The target was a K Homology (KH) domain-containing protein from jawed vertebrates, and the sequence used may represent just one domain of it. The site was a largely helical surface, where exposed hydrophobic side chains lay among charged and polar ones, and the binder was an antibody Fv.

Target sequence: MNHVSLSGLDSTQTSSHEIAIPNDLIGCIIGRQGSKINEIRQMSGAQIKISNPVEGSTDRQITITGSPANISLAQYLINARYGDSGSRP

Starting antibody: VH: QVQLVQSGAEVKKPGESLKISCKGSGYTFGKSPIGWVRQKPGKGLEWVGIIFPNLGSSRYSPSFQGLVTFSADKSSSTAYLQWSSLQASDTAIYYCARLINYDGSAILDVWGQGTTVTVSS VL: QSVLTQPPSASGTPGQRVTISCSGGSSNIGVLGVNWYQQLPATAPKLLIYNNNKRASGVSDRFSGSKSGTSASLAISGLQSVDEADYFCAALDVRTIQILFGGGTKLTVL

Structure prediction before any mutation:
């Protein structure tokens, strides 16, 4: 077994982190046919779940699951998709 | 054993097309992206870009956008790097490498042996 | 395009300690770990250090790494002639989702 196989063994407790993203910004993160969020999944090693749309809600929940390092990388990659301002014109 | 094996050396003339290959074995090919790295004679490593075989998407370094094309064939576990019209400045060694997330870090853990491409008149 | 900055060369005599610096920015080394690759003459690069200071499997404890802010350093203690190689730092840039390499440092063992 090479050192890559060690990353497939979860010897560290996984956790989940939730963030809320405005509905009008979630598309930047998902990308066409989910391509952008799937790239983030592969790069970060995190499981990423985006809640279904809810009538009356202005936000979507994103649940990021994995080790602290997986979650941190996923958060940085997600934040990069819609800028650091957190606001729309 | 995880392995990336690249196609053999190429000697081409300016204006010719070329497609070189990178075959993966010992792992589920589409689970990890494949990065491409160029090294001109006597120079450092340059990121060419990345292909996500299972997703059918690629990200090119700005310096290579429009100059090369990535593709992959999941059934043969092979990634490809392709030029439609080679120039002398494309003379270099081209490496493929598997990108994985290991302990929260994105690393190039397995490299192919490199394909030497020589473009000369 | 965006690259990490390394000195082009470094040298030392056997037994000495040598350091190689790497400078990046706030969207790469400033927020993510740096990796180091060793390229021995006429060979493909191989992973040496990942996530700033962690050695890849089979790498001697003579190799160590560190990061401060947007800069990183690779140190080689007990320098040996077999360490003569090119050394490249690398980091993911979160803004562009590209791997950035340093220009490489050619280490000469005198």
């Amino acid at each position: 077994m090479n050192h890559v196989s060690l990353s497939g063994l979860d010897s560290t407790q996984t956790s989940s982190h939730e963030i809320a993203i405005p509905n009008d910004l979630i598309g930047c993160i998902i990308g066409r046919q989910g391509s952008k969020i799937n790239e983030i999944r592969q790069m970060s090693g995190a499981q990423i779940k985006i809640s279904n749309p809810v009538e009356g809600s202005t936000d979507r929940q994103i649940t990021i699951t994995g080790s602290p390092a997986n979650i941190s990388l996923a958060q940085y990659l997600i934040n990069a998709r819609y800028g650091d301002s957190g606001s729309r014109p | 054993q995880v392995q990336l094996v690249q196609s053999g050396a190429e000697v081409k003339k300016p204006g010719e097309s070329l497609k070189i290959s990178c075959k993966g074995s010992g792992y589920t090919f589409g689970k990890s992206p494949i990065g491409w790295v160029r090294q001109k004679p006597g120079k450092g490593l340059e990121w060419v870009g990345i292909i996500f075989p299972n997703l059918g998407s690629s990200r090119y370094s700005p310096s290579f956008q429009g100059l090369v094309t990535f593709s992959a064939d999941k059934s043969s576990s092979t990634a490809y790097l392709q030029w439609s019209s080679l120039q002398a400045s494309d003379t270099a060694i081209y490496y493929c490498a598997r990108l994985i997330n290991y302990d929260g870090s994105a690393i190039l853990d397995v490299w192919g042996q490199g394909t030497t491409v020589t473009v000369s008149s | 395009q965006s690259v990490l900055t390394q000195p082009p060369s470094a040298s030392g005599t056997p037994g000495q300690r040598v350091t190689i610096s790497c400078s990046g920015g706030s969207s790469n080394i400033g927020v993510l770990g740096v990796n180091w690759y060793q390229q021995l003459p006429a060979t493909a690069p191989k992973l040496l250090i990942y996530n700033n200071n962690k050695r890849a499997s089979g790498v001697s404890d003579r190799f160590s790494g560190s990061k401060s802010g947007t800069s990183a350093s690779l140190a080689i203690s007990g320098l040996q002639s077999v360490d003569e190689a090119d050394y490249f730092c690398a980091a993911l840039d979160v803004r562009t989702i590209q791997i950035l390499f340093g220009g490489g440092t050619k280490l000469t063992v005198l």

All structures and outcomes described here were computed predictions, and none was checked by experiment. Residues are numbered sequentially along each chain, not by an antibody scheme.

In the starting model, heavy-chain CDR-H2 lay against target Asn38, Glu39, Gln42 and Met43, while CDR-H3 met the end of that helix at Met43, Ser44 and Gly45. The light chain covered target Leu73, Tyr76 and Leu77 and also reached Met43. Each mutant was made from, and compared with, the best design so far, called the baseline.

The first mutant combined heavy-chain S58T, N101Q and D103G, and was predicted to weaken binding. In CDR-H3, Asn101 had hydrogen-bonded to the backbone of target Met43 and Ser44, and to Asn70. The longer glutamine merely rested against Ser44, and the pose shifted. Heavy-chain positions 58 and 103 made glancing contact at most, so the lost bonds were the likeliest cause, although the replacements were not separated.

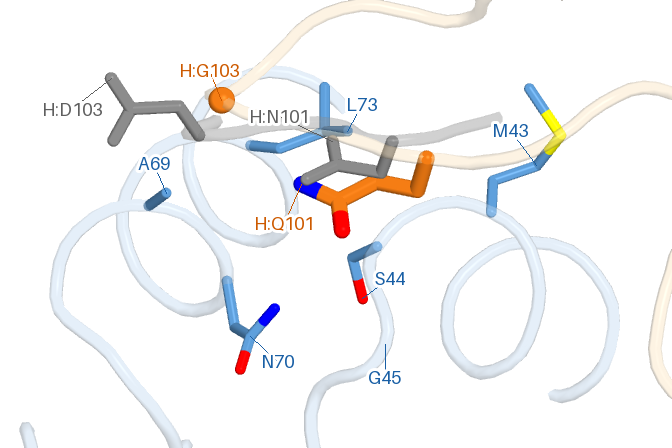
Heavy-chain N101Q and D103G near target Met43, Ser44, Ala69 and Asn70, with old side chains gray, new ones orange and target residues blue. Here and below, any dashes link polar atoms that lie close in one sampled model; the description keeps to bonds found in a majority of the models.

Heavy-chain S57G was predicted to weaken binding greatly. Ser57, in CDR-H2, had made a hydrogen bond to target Glu39, and with glycine the antibody could not be placed reliably. Removing the side chain takes away a polar contact and loosens the backbone, and either might have unsettled the loop.

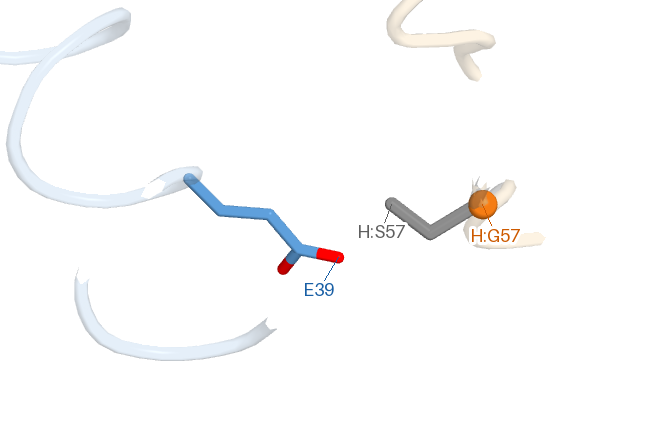
Heavy-chain S57G beside target Glu39, with the mutant laid onto the baseline pose.

Together, heavy-chain I100V, Y102N and A106N were predicted to strengthen binding. Within CDR-H3, Ala106 had only grazed target Met43, whereas Asn106 lay against it and hydrogen-bonded to its backbone. Light-chain Ile97 also gained contact with that methionine. Heavy-chain position 100 had no lasting contact before or after, and position 102 gave up only a faint one with target Ser7. Asn106 thus offered the most plausible explanation, though it was not tested alone. All three replacements were carried into the new baseline.

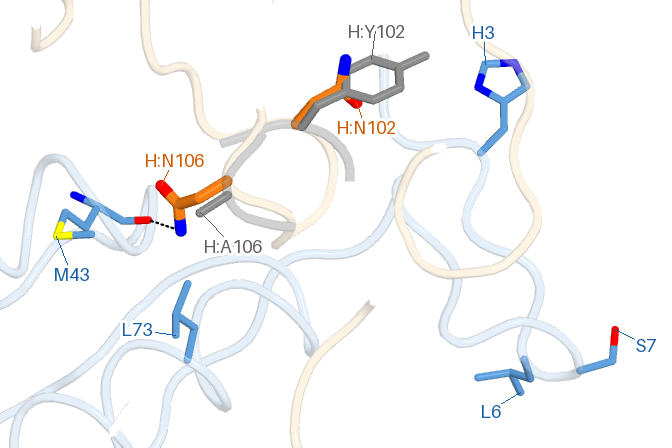
Heavy-chain A106N and Y102N with target Ser7, Met43 and Leu73.

A mutant carrying heavy-chain N106L with light-chain L32V and Q98G left predicted binding about the same. Leu106 still lay against target Met43, but its side chain could not form the backbone hydrogen bond. In the light chain, Val32 scarcely reached target Leu73, position 98 remained out of contact, and Leu92 lost its hold on target Met43. The even result could have hidden opposing effects, and the baseline was kept.

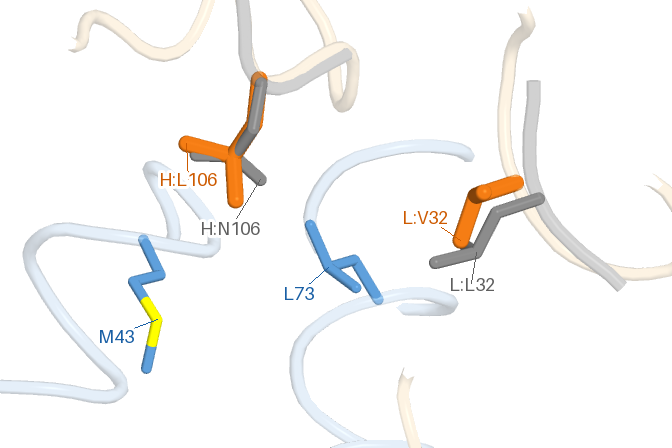
Heavy-chain N106L and light-chain L32V with target Met43 and Leu73.

Predicted binding weakened sharply with heavy-chain N101S. The baseline asparagine bonded to the backbone of target Met43 and Ser44, and to Asn70, while resting against Gly45. The serine mutant gave no trustworthy pose. The end of a helix often leaves backbone groups free for an amide to bond with, and serine was probably too short to bridge them.

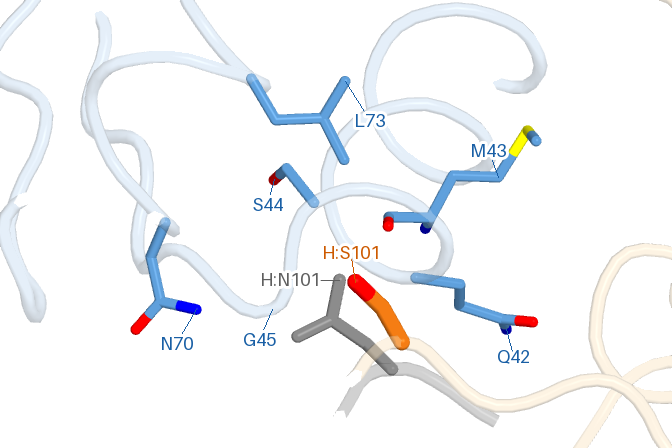
Heavy-chain N101S superposed on the baseline pose, near target Met43, Ser44, Gly45 and Asn70.

At the same position, heavy-chain N101K was predicted to weaken binding. Lysine lay along target Met43, Ser44 and Gly45 but made none of the asparagine's hydrogen bonds. The pose shifted, and heavy-chain Asn106 lost its packing against Met43. Taken with glutamine and serine, this suggested that the site needed an amide at just the reach of asparagine.

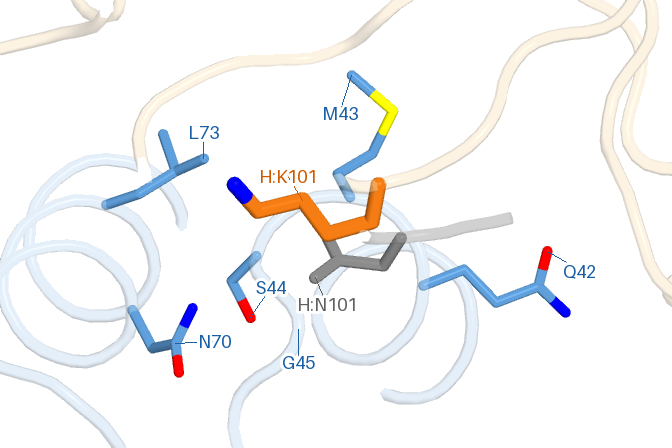
Heavy-chain N101K among target Met43, Ser44, Gly45 and Asn70.

The heavy-chain replacement F52S weakened predicted binding. The CDR-H2 phenylalanine had spanned target Glu39, Gln42 and Met43, while serine reached only Gln42. As the pose shifted, heavy-chain Leu55 and Ser57 lost their contacts with Glu39, and new packing by heavy-chain Pro33, Arg59 and Leu99 evidently did not compensate. The ring seemed both to cover the helix face and to position its neighbours.

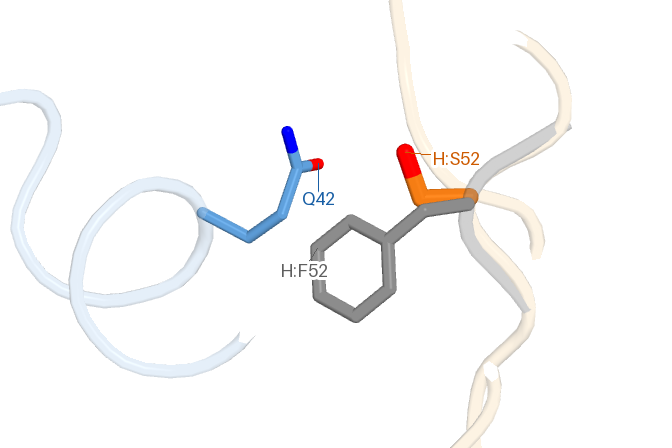
Heavy-chain F52S beside target Gln42, with the baseline antibody laid onto the new pose.

Heavy-chain G104F was predicted to weaken binding. This CDR-H3 glycine had sat lightly against target Ala69, Asn70 and Leu73. Phenylalanine instead met target Glu39, Ile40, Met43, Leu77 and Arg81, in a different pose. The ring probably had no room in the original arrangement, so its new contacts came at the cost of moving the antibody.

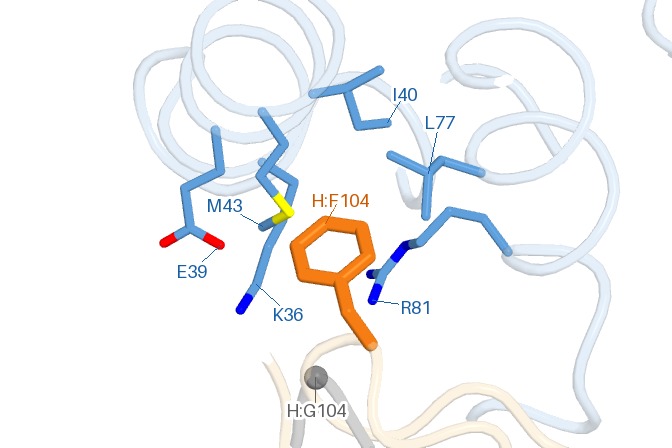
Heavy-chain G104F with target Glu39, Ile40, Met43, Leu77 and Arg81, the baseline antibody superposed on the new pose.

With heavy-chain S57D, predicted binding was essentially unchanged. Aspartate traded the serine's hydrogen bond to target Glu39 for one to Ser35 and a salt bridge with Lys36. It also brought a negative charge up against Glu39. Meanwhile heavy-chain Arg59 lost both its salt bridge with Glu39 and its unfavorable approach to Lys36. Gains and losses appeared to cancel on this patch of mixed charge, and serine stayed in the baseline.

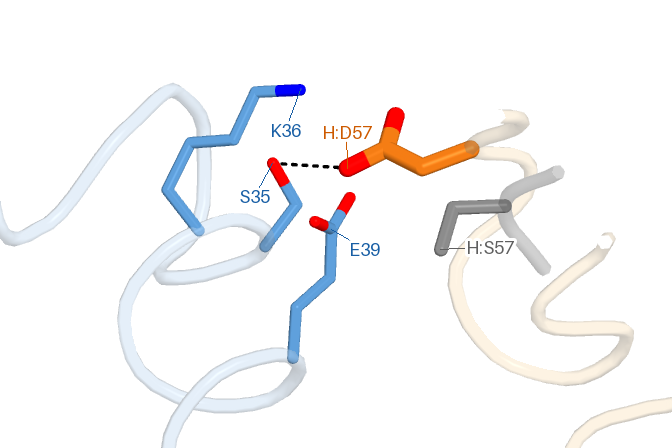
Heavy-chain S57D with target Ser35, Lys36 and Glu39.

Combining heavy-chain L55R and N106I with light-chain I97V was predicted to weaken binding severely. In the baseline, Leu55 had lain against target Asn38 and Glu39, Asn106 had bonded to the Met43 backbone, and Ile97 had contacted target Met43 and Leu77. The mutant altered all of these at once and yielded no dependable pose, so the damage could not be assigned to any one replacement.

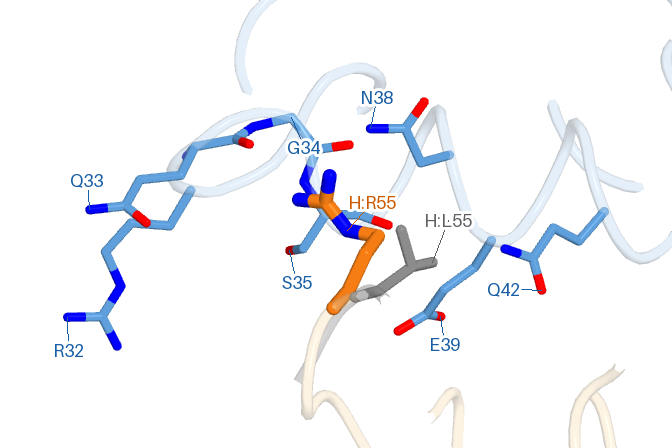
Heavy-chain L55R laid onto the baseline pose, near target Ser35, Asn38, Glu39 and Gln42.

Heavy-chain S57D and G104K, made alongside light-chain L92V, greatly weakened predicted binding. Ser57 had bonded to target Glu39, Gly104 had skimmed target Ala69, Asn70 and Leu73, and Leu92 had contacted target Met43. The new complex was too uncertain to interpret. Because S57D alone had been neutral, suspicion fell on the long, charged lysine or the shortened light-chain side chain, though a combined effect remained possible.

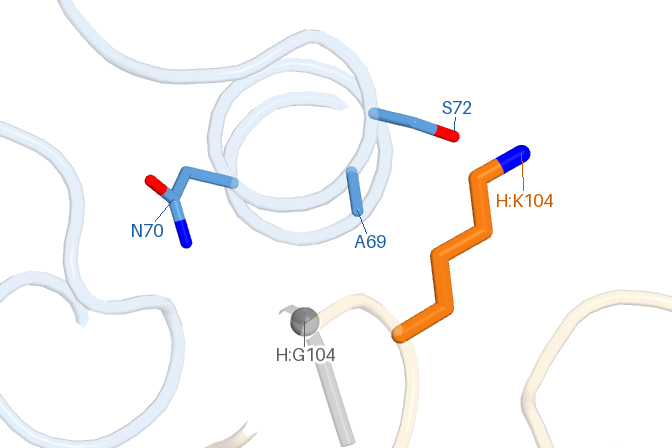
Heavy-chain G104K placed on the baseline pose, beside target Ala69, Asn70 and Ser72.

The heavy-chain K31R mutant was predicted to bind about as well as the baseline. Both lysine and arginine at this CDR-H1 position only brushed target Gln42. Exchanging one positive side chain for another at the rim changed little, and the replacement was not kept.

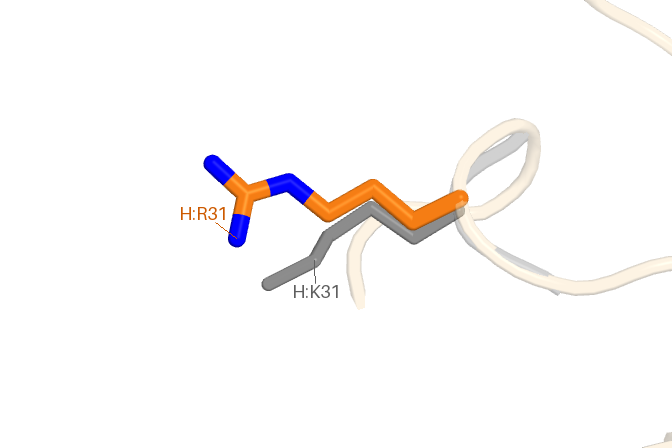
Heavy-chain K31R, with no target residue near enough to be drawn.

Heavy-chain F52W was predicted to weaken binding drastically. Phenylalanine had fitted against target Glu39, Gln42 and Met43, but with tryptophan no convincing pose emerged. Since serine had also done worse, the position seemed to have a preferred size, with serine covering too little and the indole probably too bulky.

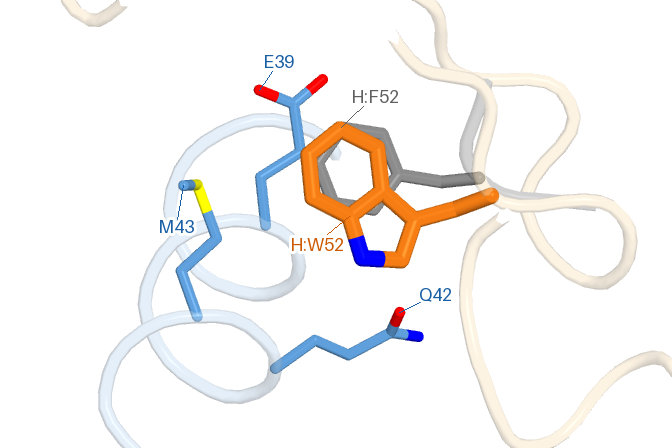
Heavy-chain F52W overlaid on the baseline pose, with target Glu39, Gln42 and Met43.

On its own, light-chain L32V was predicted to strengthen binding. The CDR-L1 leucine had rested against target Leu73, which valine hardly reached, so the local contact did not explain the gain. Elsewhere, heavy-chain Leu99 gained contact with target Met43, the backbone of light-chain Arg95 hydrogen-bonded to target Arg81, and heavy-chain Arg59 no longer sat close to target Lys36. The smaller side chain may have let the interface settle more comfortably. This mutant became the baseline, and it suggested that heavy-chain N106L, light-chain Q98G or both had masked the benefit earlier.

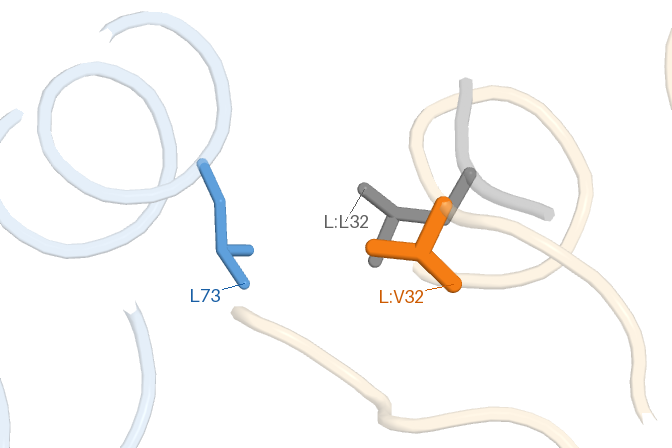
Light-chain L32V beside target Leu73.

With heavy-chain G104L, binding was predicted to weaken greatly. Glycine had made light contact with target Ser44, Ala69, Asn70 and Leu73, whereas leucine ended up against target Glu39 and Met43 in a different pose. As with phenylalanine, the likely reading was that this part of CDR-H3 passed too close to the target to accept a large side chain.

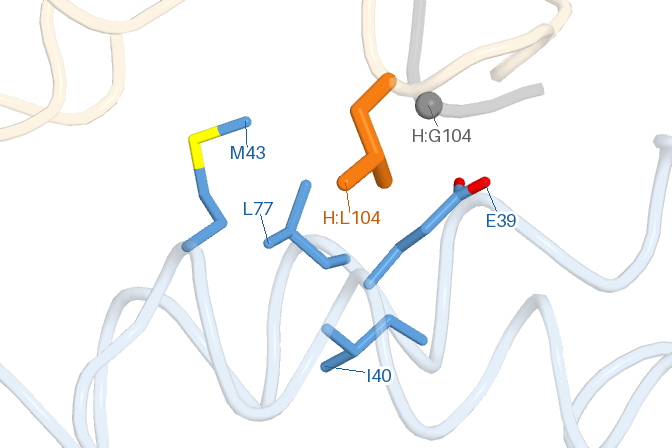
Heavy-chain G104L with target Glu39, Ile40, Met43 and Leu77, the baseline antibody laid onto the new pose.

Heavy-chain N106Y caused a large weakening of predicted binding. Tyrosine kept contact with target Met43 but lost the hydrogen bond to its backbone. Heavy-chain Leu99 also came away from Met43, light-chain Leu92 from target Leu73, and light-chain Arg95 from target Arg81. Leucine had lacked the same bond in a mutant that broke even, so the bulk of the ring probably added to the cost.

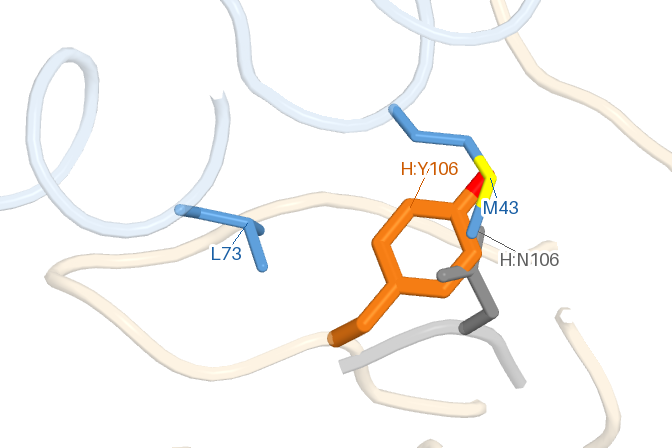
Heavy-chain N106Y with target Met43 and Leu73.

Replacing heavy-chain Leu55 with aspartate, L55D, was predicted to weaken binding. The CDR-H2 leucine had lain across target Asn38, Glu39 and Gln42, while aspartate only grazed Ser35. Light-chain contacts with target Leu77 and Arg81 were lost too. Polar residues still offer methylene groups for a leucine to rest on, and a short carboxylate probably both missed that surface and was repelled by Glu39.

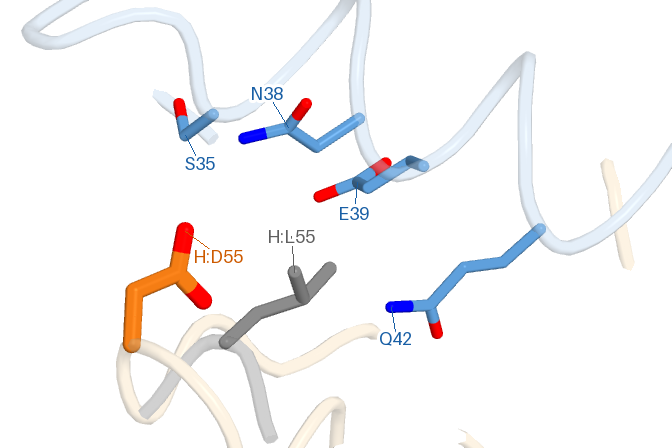
Heavy-chain L55D with target Ser35, Asn38, Glu39 and Gln42.

Light-chain L92I weakened predicted binding. The CDR-L3 leucine had bridged target Met43 and Leu73, but isoleucine retained only Met43, and the bond from light-chain Arg95 to target Arg81 disappeared. The two side chains are the same size, so branching nearer the backbone presumably gave a poorer shape for spanning the two helices.

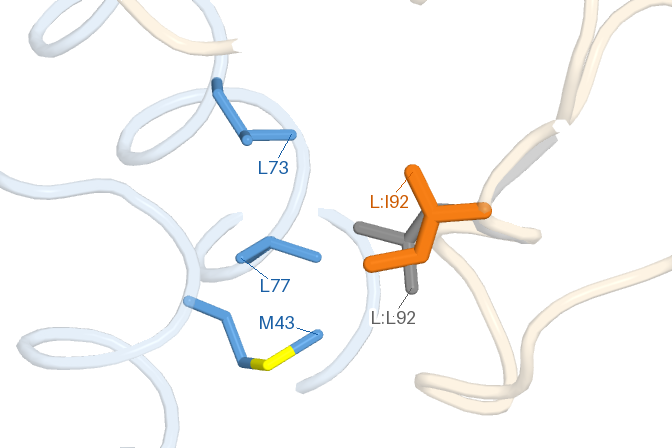
Light-chain L92I with target Met43, Leu73 and Leu77.

The best design overall therefore carried heavy-chain I100V, Y102N and A106N together with light-chain L32V. It was predicted to bind far more strongly than the starting antibody, although its interface was modelled with only moderate confidence.

Final antibody: VH: QVQLVQSGAEVKKPGESLKISCKGSGYTFGKSPIGWVRQKPGKGLEWVGIIFPNLGSSRYSPSFQGLVTFSADKSSSTAYLQWSSLQASDTAIYYCARLVNNDGSNILDVWGQGTTVTVSS VL: QSVLTQPPSASGTPGQRVTISCSGGSSNIGVVGVNWYQQLPATAPKLLIYNNNKRASGVSDRFSGSKSGTSASLAISGLQSVDEADYFCAALDVRTIQILFGGGTKLTVL

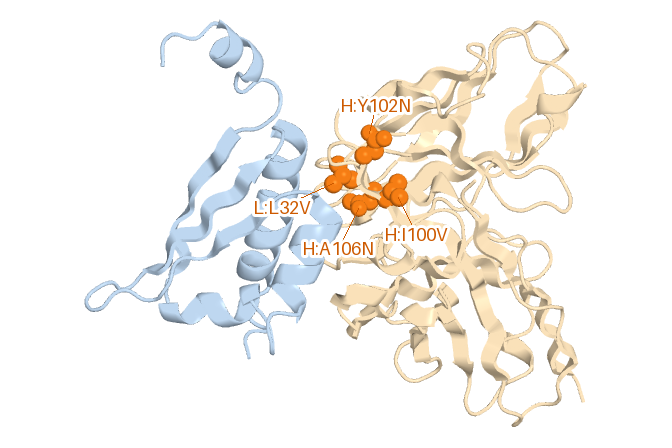
The whole final complex, with the target pale blue, the antibody pale orange and the side chains that differ from the start as orange spheres.

The predictions favored a binder that surrounded target Met43 with hydrophobic side chains and hydrogen-bonded to the backbone at the end of its helix. Heavy-chain Phe52 and Leu99 and light-chain Leu92 and Ile97 supplied the hydrophobic cover. Heavy-chain Asn101 and Asn106 supplied the short amides, with the clearer evidence at position 101. Along the same helix, the models preferred leucine at heavy-chain position 55 and a small polar residue, serine or aspartate, at 57, while heavy-chain Arg59 paired with target Glu39 in the final design. On the other helix, light-chain Val31, Leu92, Val94 and Ile97 covered target Leu73, Tyr76 and Leu77, and valine served better than leucine at light-chain position 32.

The predictions disfavored large side chains in place of heavy-chain Gly104, every tested substitute for Asn101, tyrosine at 106, aspartate at 55 and glycine at 57. They also argued against either serine or tryptophan at heavy-chain position 52, and against isoleucine at light-chain position 92. Across this site, they rewarded side chains of closely matched length and shape over added bulk.